Researcher: The target is an ABM domain-containing protein: MIYITVKKKLKPGTAEAYLAASQAYTDATRAEPGNLFYEHYRSVDDPDTILTIEAFTDKAAGEAHVNTDHFQNGVDGDAKQYIAERPDIMYIDAADRDGWDKMSEF

The starting nanobody, numbered sequentially like the target, is: DVQLQASGGGSVQAGGSLRLSCVASQNSFNIDISGWYRQVPGSQRERVALIYIEFTSYAGSVEGRFTISRDNAKNSIYLQMNNLKPEDSAVYYCRAIDWDDYWGQGTQVTVSS

Here is the predicted structure of the unmutated complex.
Amino acid sequence: MIYITVKKKLKPGTAEAYLAASQAYTDATRAEPGNLFYEHYRSVDDPDTILTIEAFTDKAAGEAHVNTDHFQNGVDGDAKQYIAERPDIMYIDAADRDGWDKMSEF
Amino acid sequence: DVQLQASGGGSVQAGGSLRLSCVASQNSFNIDISGWYRQVPGSQRERVALIYIEFTSYAGSVEGRFTISRDNAKNSIYLQMNNLKPEDSAVYYCRAIDWDDYWGQGTQVTVSS
Repeated sequence: MIYITVKKKLKPGTAEAYLAASQAYTDATRAEPGNLFYEHYRSVDDPDTILTIEAFTDKAAGEAHVNTDHFQNGVDGDAKQYIAERPDIMYIDAADRDGWDKMSEF
Repeated sequence: DVQLQASGGGSVQAGGSLRLSCVASQNSFNIDISGWYRQVPGSQRERVALIYIEFTSYAGSVEGRFTISRDNAKNSIYLQMNNLKPEDSAVYYCRAIDWDDYWGQGTQVTVSS
């Protein structure tokens, strides 16, 4: 599993507009056979910060993702206009993982 | 502002190899979509290769012959071009797709039969 997280600082007061404008790119990415998840979360402490988490089954699935029209037309599509500064990114090749597990404590 | 400097072009016979280099003035290659494009006079620039994190993408005409790579410590991307064909003759441009669109000045590749 290739796991990716992107932290996006938005222009003040634009989080709802960002999420609405990002829906088309989100839906297109989720439709890819190799996409495990593609999800947006809004920071509680800073409502102008969005955390996007995404995962692909393997490197080949990630390469298929970058070959898509929606990726090559621009990540986030029209929602990119609401991003205030260069996003932070962190990724990991979690070869032993294939998605979410349930916590055993619950 | 990001400035991109492309180099490593030249003349080579068919079946030969070249390695293109592109150096960025800032570390824009770590998280950006970066790549190589080429243009023949009278045509639009075409995508040759892209790199995003560790994901790579190639045009069908170069797949298996060309390899894009990145060296974050040197703020650089590379294009290794093997088994070159006359059809690969073009001006090659590096691109960083970050906040803005950044293009290198280009480097000429000429492949003779």

Modeller: All structures and changes in binding here are computed predictions, unconfirmed by experiment.

Researcher: The first mutant changes binder isoleucine 31 to valine, isoleucine 53 to valine and serine 57 to tryptophan. On the target, Ile31 touches Arg86 and Ile89, Ile53 touches Ile4 and Tyr91, and Ser57 hydrogen-bonds to Asn67. What happens?

Modeller: The modelled interface deteriorates, so the starting design stays. Trp57 keeps the hydrogen bond, but Val31 loses target Arg86 and Val53 loses Ile4. Shorter side chains may fill these sites less well, though no replacement is isolated.

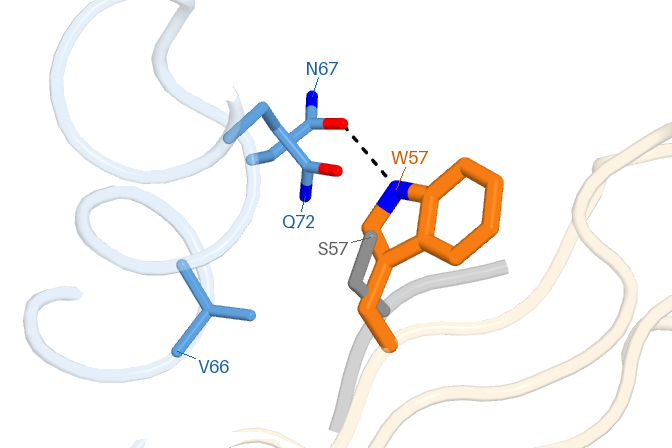
Serine 57 to tryptophan near target Val66, Asn67 and Gln72, with the old side chain gray, the new orange and target residues blue. Only one of the repeated predictions is pictured each time, with dashes for its possible hydrogen bonds; the discussion ignores those that don't recur across predictions.

Researcher: What about threonine 56 to lysine, tryptophan 99 to leucine and aspartate 101 to threonine? Thr56 hydrogen-bonds to target Glu63, Trp99 lies against Glu85, Arg86 and Pro87, and Asp101 has no stable contact.

Modeller: This mutant is predicted to bind more tightly and becomes the current lead. Lys56 bonds to target Glu63 through the backbone. Leu99 meets Ile83 and Glu85 and makes a backbone hydrogen bond to Lys80, while Thr101 grazes Asp76 and Lys80. Leucine may fit that target loop better, but the replacements share the credit.

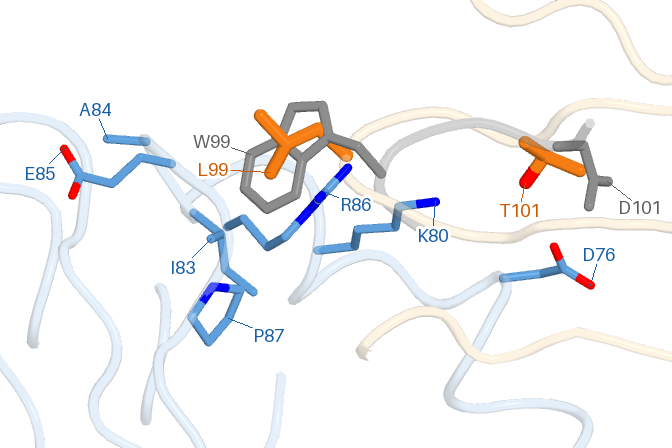
Tryptophan 99 to leucine and aspartate 101 to threonine, near target Asp76, Lys80, Ile83 and Glu85.

Researcher: And isoleucine 33 to tryptophan with isoleucine 53 to threonine? Ile33 in CDR1 touches target Phe71 and Val75; Ile53 in CDR2 touches Ile4, Ile89 and Tyr91.

Modeller: Predicted affinity is far lower. No reliable pose emerges, so the new contacts are unknown. Tryptophan may crowd the target helix, or polar threonine may suit the hydrophobic strands poorly.

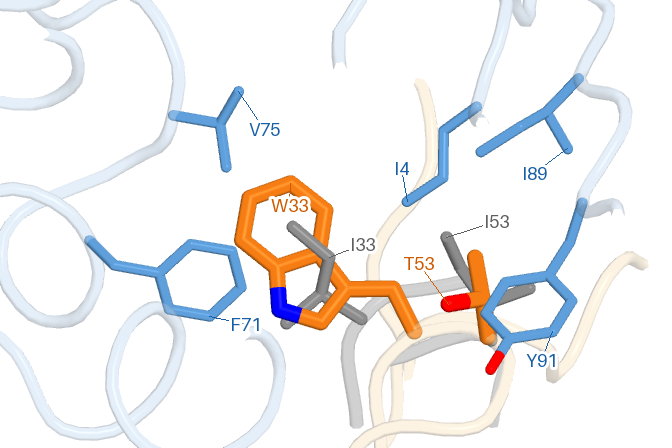
Isoleucine 33 to tryptophan and isoleucine 53 to threonine, with target Ile4, Phe71, Val75, Ile89 and Tyr91.

Researcher: How does tyrosine 52 to tryptophan fare? This CDR2 tyrosine rests against target Val66, Phe71 and Ile89.

Modeller: The modelled interface improves, making this the current lead. Trp52 keeps those partners and also reaches target Ile4. Its larger ring probably fills the hydrophobic space between helices and strands more completely.

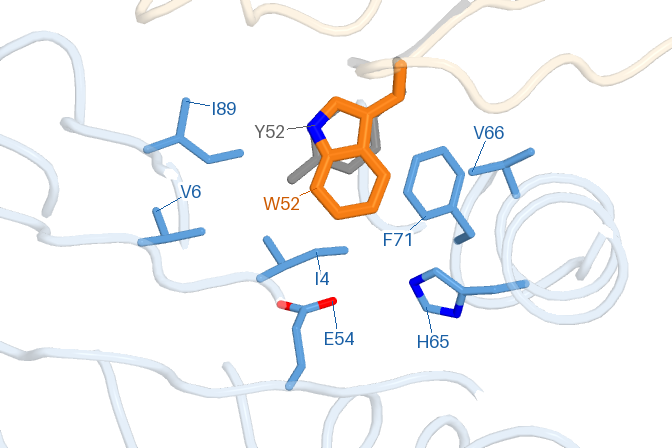
Tyrosine 52 to tryptophan among target Ile4, Val66, Phe71 and Ile89.

Researcher: Next come leucine 50 to tyrosine, phenylalanine 55 to tryptophan and serine 57 to tryptophan, all in CDR2. Leu50 grazes target Gln72; Phe55 touches Ile2, Ile4, Lys59, Gly62, Glu63 and Val66; Ser57 meets Val66 and bonds to Asn67.

Modeller: The mutant is expected to be a much weaker binder. Tyr50 meets target Gln72 and Val75, Trp55 bonds to the Lys59 backbone, and Trp57 touches Asn67 and Gln72 without serine's hydrogen bond. So much bulk may crowd the helical face.

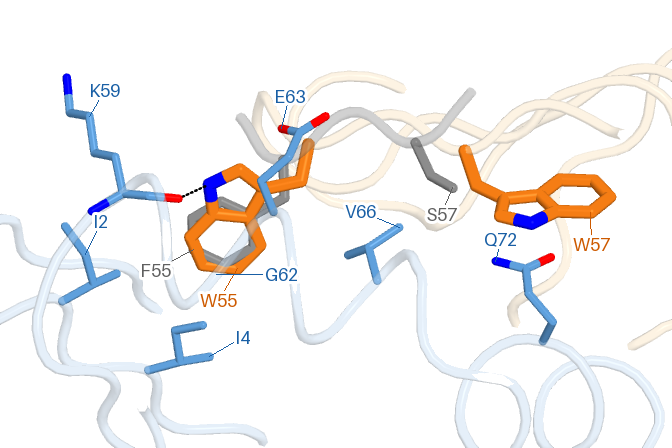
Phenylalanine 55 to tryptophan and serine 57 to tryptophan, near target Lys59, Glu63, Val66 and Gln72.

Researcher: Suppose leucine 50 to tyrosine comes with serine 28 to glycine and aspartate 100 to asparagine. The old residues only brush target Gln72, Arg86 and Lys80, respectively.

Modeller: That is strongly disfavored by the calculation. Tyr50 presses on target Phe71 and Gln72, Gly28 has no lasting contact, and Asn100 still brushes Lys80. Binder Arg95 loses its salt bridge to target Asp76, perhaps because tyrosine shifts the fit.

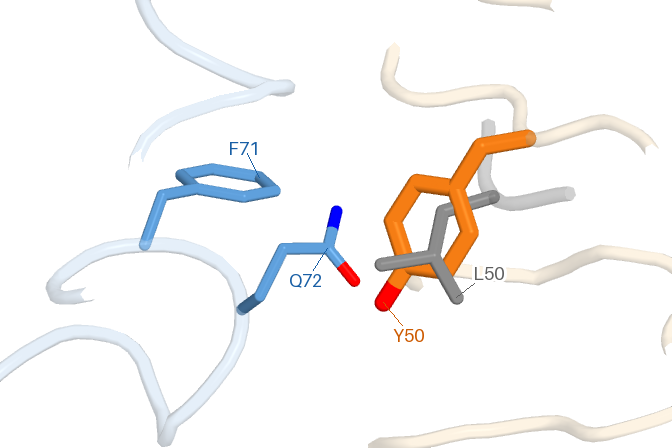
Leucine 50 to tyrosine beside target Phe71 and Gln72.

Researcher: What of aspartate 32 to threonine, leucine 50 to tyrosine and leucine 99 to tyrosine? Asp32 forms a salt bridge with target Arg86, Leu50 grazes Gln72, and Leu99 touches Ile83 and Glu85.

Modeller: It is predicted to bind far more weakly. Thr32 loses the bridge, Tyr50 hydrogen-bonds to target Gln72, and Tyr99 trades Ile83 for Arg86. Binder Trp52 and Phe55 lose some hydrophobic partners. Tyr50 recurs in these large setbacks, which makes it suspect, although it never appears alone.

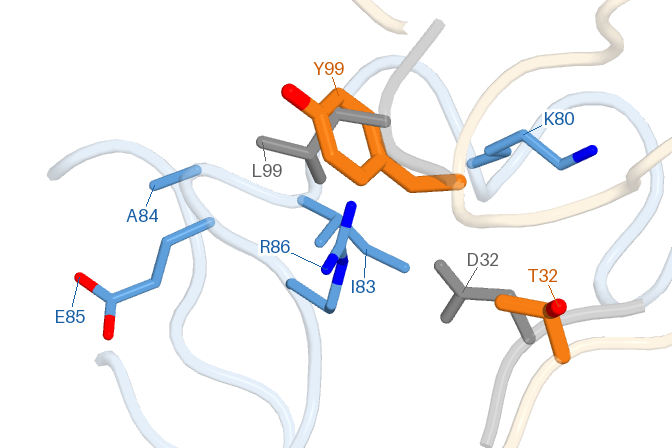
Leucine 99 to tyrosine and aspartate 32 to threonine, near target Ile83, Glu85 and Arg86.

Researcher: Consider phenylalanine 55 to leucine and serine 57 to alanine. Phe55 spans target Ile2, Ile4 and the helix from Lys59 to Val66, while Ser57 touches Val66 and bonds to Asn67.

Modeller: Predicted affinity is higher, and both join the current lead. Leu55 contacts target Gly62, Glu63, Val66 and Tyr91; Ala57 sits against Val66 and Asn67 without the hydrogen bond. Compact nonpolar side chains may let CDR2 settle more comfortably on the helix.

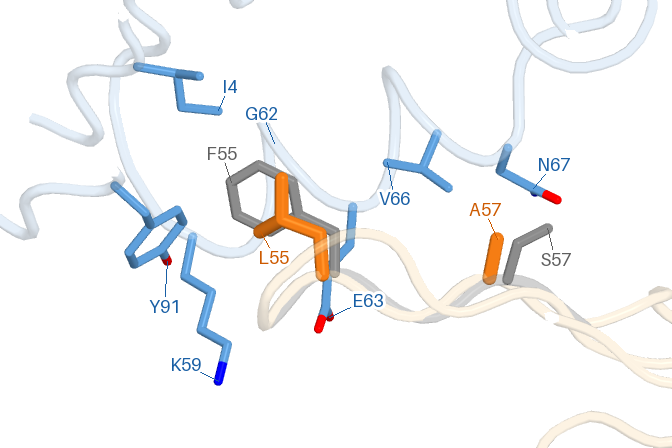
Phenylalanine 55 to leucine and serine 57 to alanine, near target Gly62, Glu63, Val66, Asn67 and Tyr91.

Researcher: And serine 28 to aspartate with asparagine 30 to serine? Both CDR1 residues skim target Arg86.

Modeller: Predicted affinity is essentially unchanged, so the current lead stays. Asp28 still only skims Arg86 and Ser30 makes no stable contact. Both probably lie too far out for these replacements to matter.

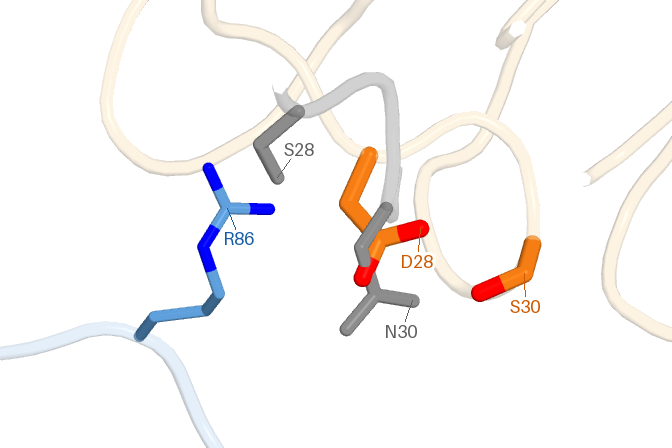
Serine 28 to aspartate and asparagine 30 to serine near target Arg86, with the old binder overlaid on the new pose.

Researcher: What does leucine 50 to valine do? Leu50 lightly touches target Val66 and Gln72.

Modeller: The modelled interface deteriorates. Val50 rests on Val66 alone, and the bridge from binder Arg95 to target Asp76 disappears. Leucine's reach may help hold the helical face in position.

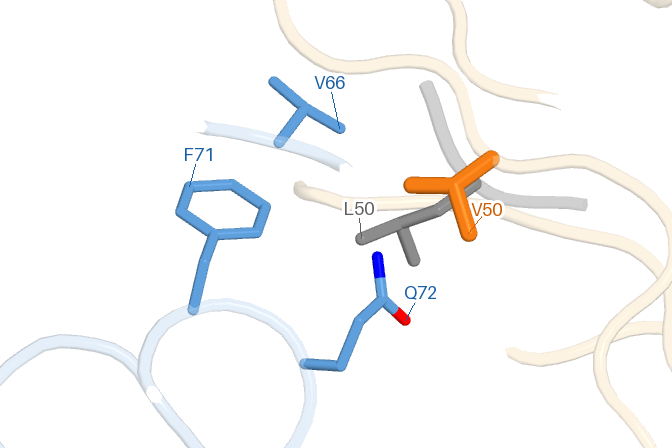
Leucine 50 to valine near target Val66, Phe71 and Gln72.

Researcher: How about isoleucine 31 to leucine and arginine 95 to proline? Ile31 touches target Arg86, and Arg95 in CDR3 pairs with Asp76.

Modeller: A much weaker binder is expected. Neither new residue keeps a stable target contact. Proline removes the charge pair and may distort CDR3, where Asp98 and Leu99 also lose contacts.

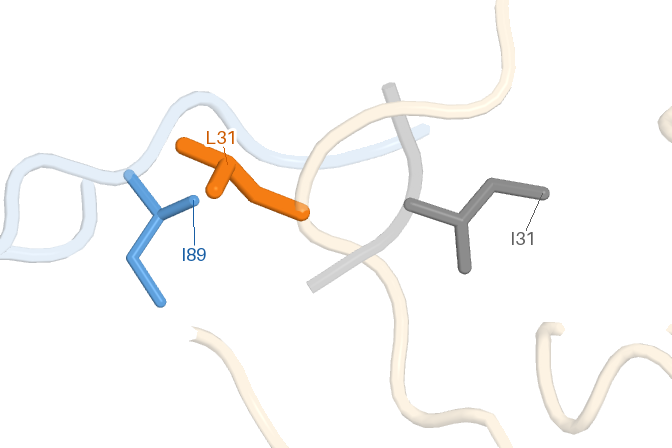
Isoleucine 31 to leucine near target Ile89, with the old binder overlaid on the new pose.

Researcher: Take aspartate 32 to threonine with isoleucine 33 to leucine. Asp32 now has no steady partner, and Ile33 touches target Phe71 and Val75.

Modeller: The pair is favored by the calculation and enters the current lead. Thr32 grazes target Ile89, Leu33 keeps both partners, and binder Leu50 settles against Gln72. Leucine's shape may suit the helix better, but the contacts change too little to explain the gain clearly.

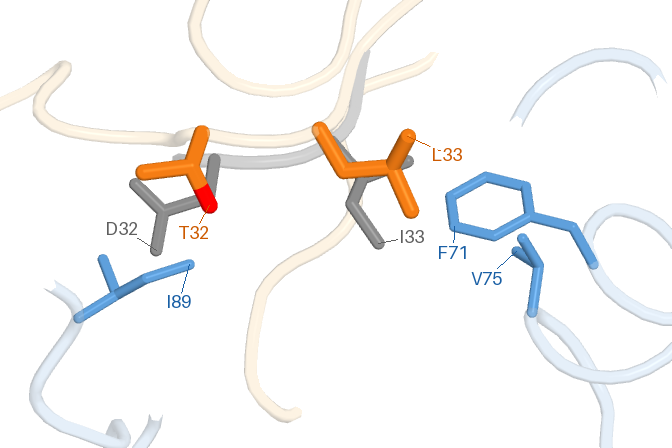
Isoleucine 33 to leucine and aspartate 32 to threonine, near target Phe71, Val75 and Ile89.

Researcher: What follows from serine 28 to glycine and leucine 50 to proline? Ser28 brushes target Arg86; Leu50 lies against Val66 and Gln72.

Modeller: The mutant is predicted to bind more weakly. Gly28 loses its contact and Pro50 retains only Val66. Framework Arg47 trades its bond with target Gln72 for Asn67 and Asp69, and binder Asp98 loses its backbone bond to Lys80. Proline may alter the backbone and shift the pose.

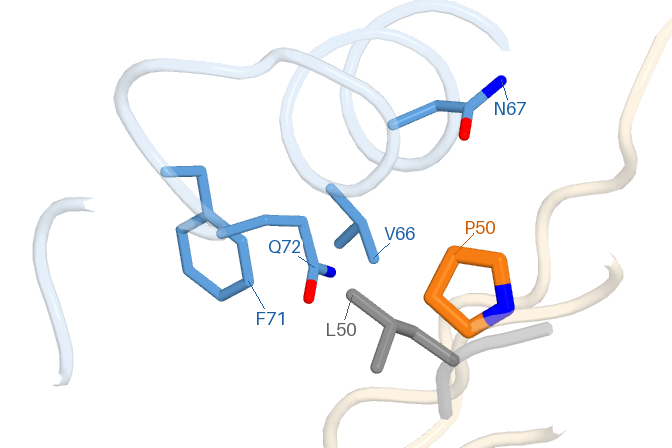
Leucine 50 to proline near target Val66, Asn67, Phe71 and Gln72.

Researcher: And serine 28 to threonine alone, at that glancing contact with target Arg86?

Modeller: Predicted affinity is lower. Thr28 has no stable partner, yet binder Ile31 and Ile97 gain contacts, so the contacts do not explain this result.

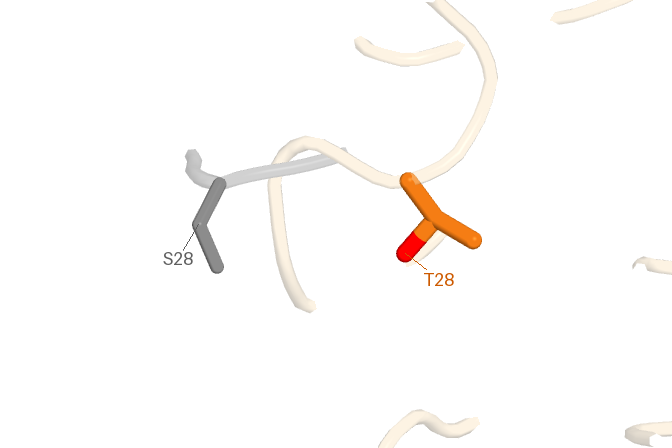
Serine 28 to threonine, with the old binder overlaid on the new pose and no target residue close enough to draw.

Researcher: What about tyrosine 58 to serine and aspartate 100 to leucine? The old residues just reach target Asn67 and Lys80, respectively.

Modeller: The calculation disfavors this mutant. Ser58 still grazes Asn67, while Leu100 has no lasting contact. Losing a negative charge near Lys80, or the tyrosine's support of CDR2, could be responsible.

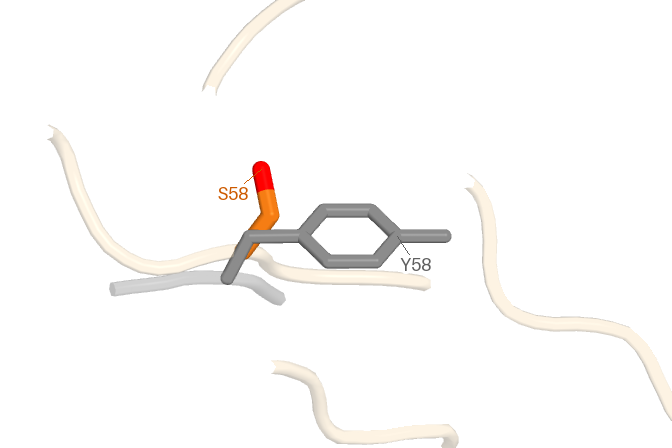
Tyrosine 58 to serine, with no target residue close enough to draw.

Researcher: Consider asparagine 30 to threonine, isoleucine 97 to leucine and aspartate 98 to glutamate. Asn30 skims target Arg86, Ile97 touches Val75, and Asp98 has a backbone bond to Lys80 and a salt bridge to Arg86.

Modeller: The modelled interface deteriorates sharply. Glu98 preserves both interactions, but Thr30 loses contact, Leu97 leaves target Val75 and only brushes Lys80, and binder Leu99 loses its backbone bond to Lys80. CDR3 seems sensitive to exact side-chain shape.

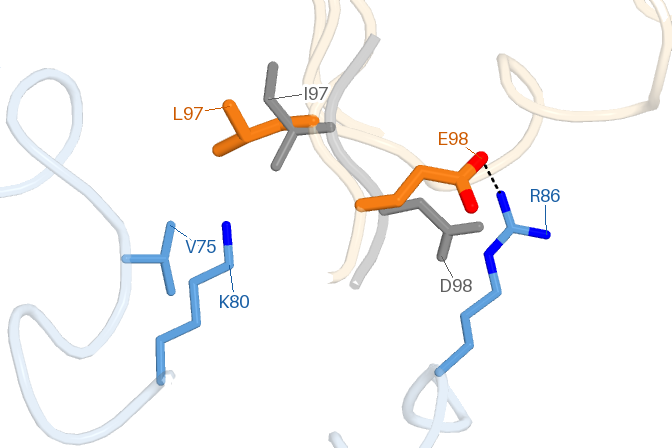
Aspartate 98 to glutamate and isoleucine 97 to leucine, near target Val75, Lys80 and Arg86.

Researcher: How does alanine 57 to leucine fare? Ala57 sits against target Val66 and Asn67.

Modeller: Predicted affinity is much lower. Leu57 keeps those partners, but binder Leu33, Leu50 and Leu55 lose target Val75, Gln72 and Glu63, respectively. The larger side chain probably wedges the surfaces apart.

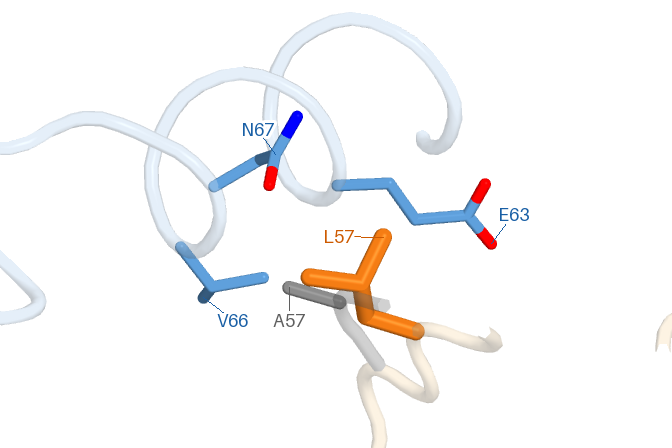
Alanine 57 to leucine beside target Glu63, Val66 and Asn67.

Researcher: And threonine 32 to asparagine with isoleucine 53 to glycine? Thr32 grazes target Ile89, while Ile53 covers Ile4, Ile89 and Tyr91.

Modeller: This is expected to be a far weaker binder. Asn32 still grazes Ile89, but Gly53 holds none of isoleucine's contacts. Uncovering that hydrophobic patch is the likely cost.

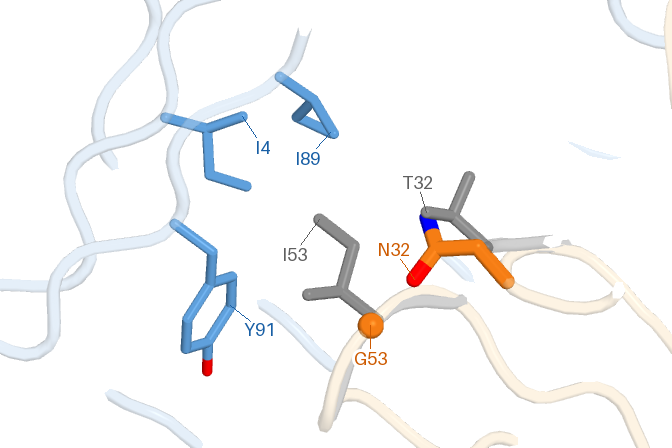
Isoleucine 53 to glycine and threonine 32 to asparagine, near target Ile4, Ile89 and Tyr91.

Researcher: Which design is best overall?

Modeller: The current lead, carrying Thr32, Leu33, Trp52, Leu55, Lys56, Ala57, Leu99 and Thr101. It has a confidently modelled interface and is predicted to bind far more tightly than the start.

Its sequence is: DVQLQASGGGSVQAGGSLRLSCVASQNSFNITLSGWYRQVPGSQRERVALIWIELKAYAGSVEGRFTISRDNAKNSIYLQMNNLKPEDSAVYYCRAIDLDTYWGQGTQVTVSS

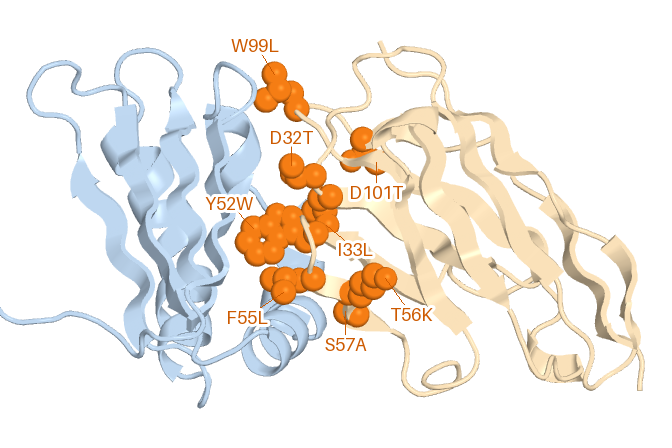
The whole final complex, with the target pale blue, the binder pale orange and side chains that differ from the start as orange spheres.

Researcher: What does this target want from a binder?

Modeller: The predictions favor a closely fitted hydrophobic center. A large aromatic at binder position 52 spans target Ile4, Val66, Phe71 and Ile89, and isoleucine at 53 covers the neighboring strands. Against the helices, they favor leucines at 33, 50 and 55 and a small alanine at 57.

Around that center, the preferred model pairs binder Arg95 with target Asp76 and binder Asp98 with target Arg86. Binder Arg47 hydrogen-bonds to Asn67 and Gln72, Ile97 covers Val75, and Leu99 lies along the Ile83 loop. Backbone bonds link binder position 56 to target Glu63, and positions 98 and 99 to Lys80.

The calculation disfavors bulk at 57 and shortening Leu50. Combined replacements also argue, less directly, against tyrosine at 50, tryptophan at 33, smaller residues at 53, proline at 50 or 95, and reshaping 97 and 98.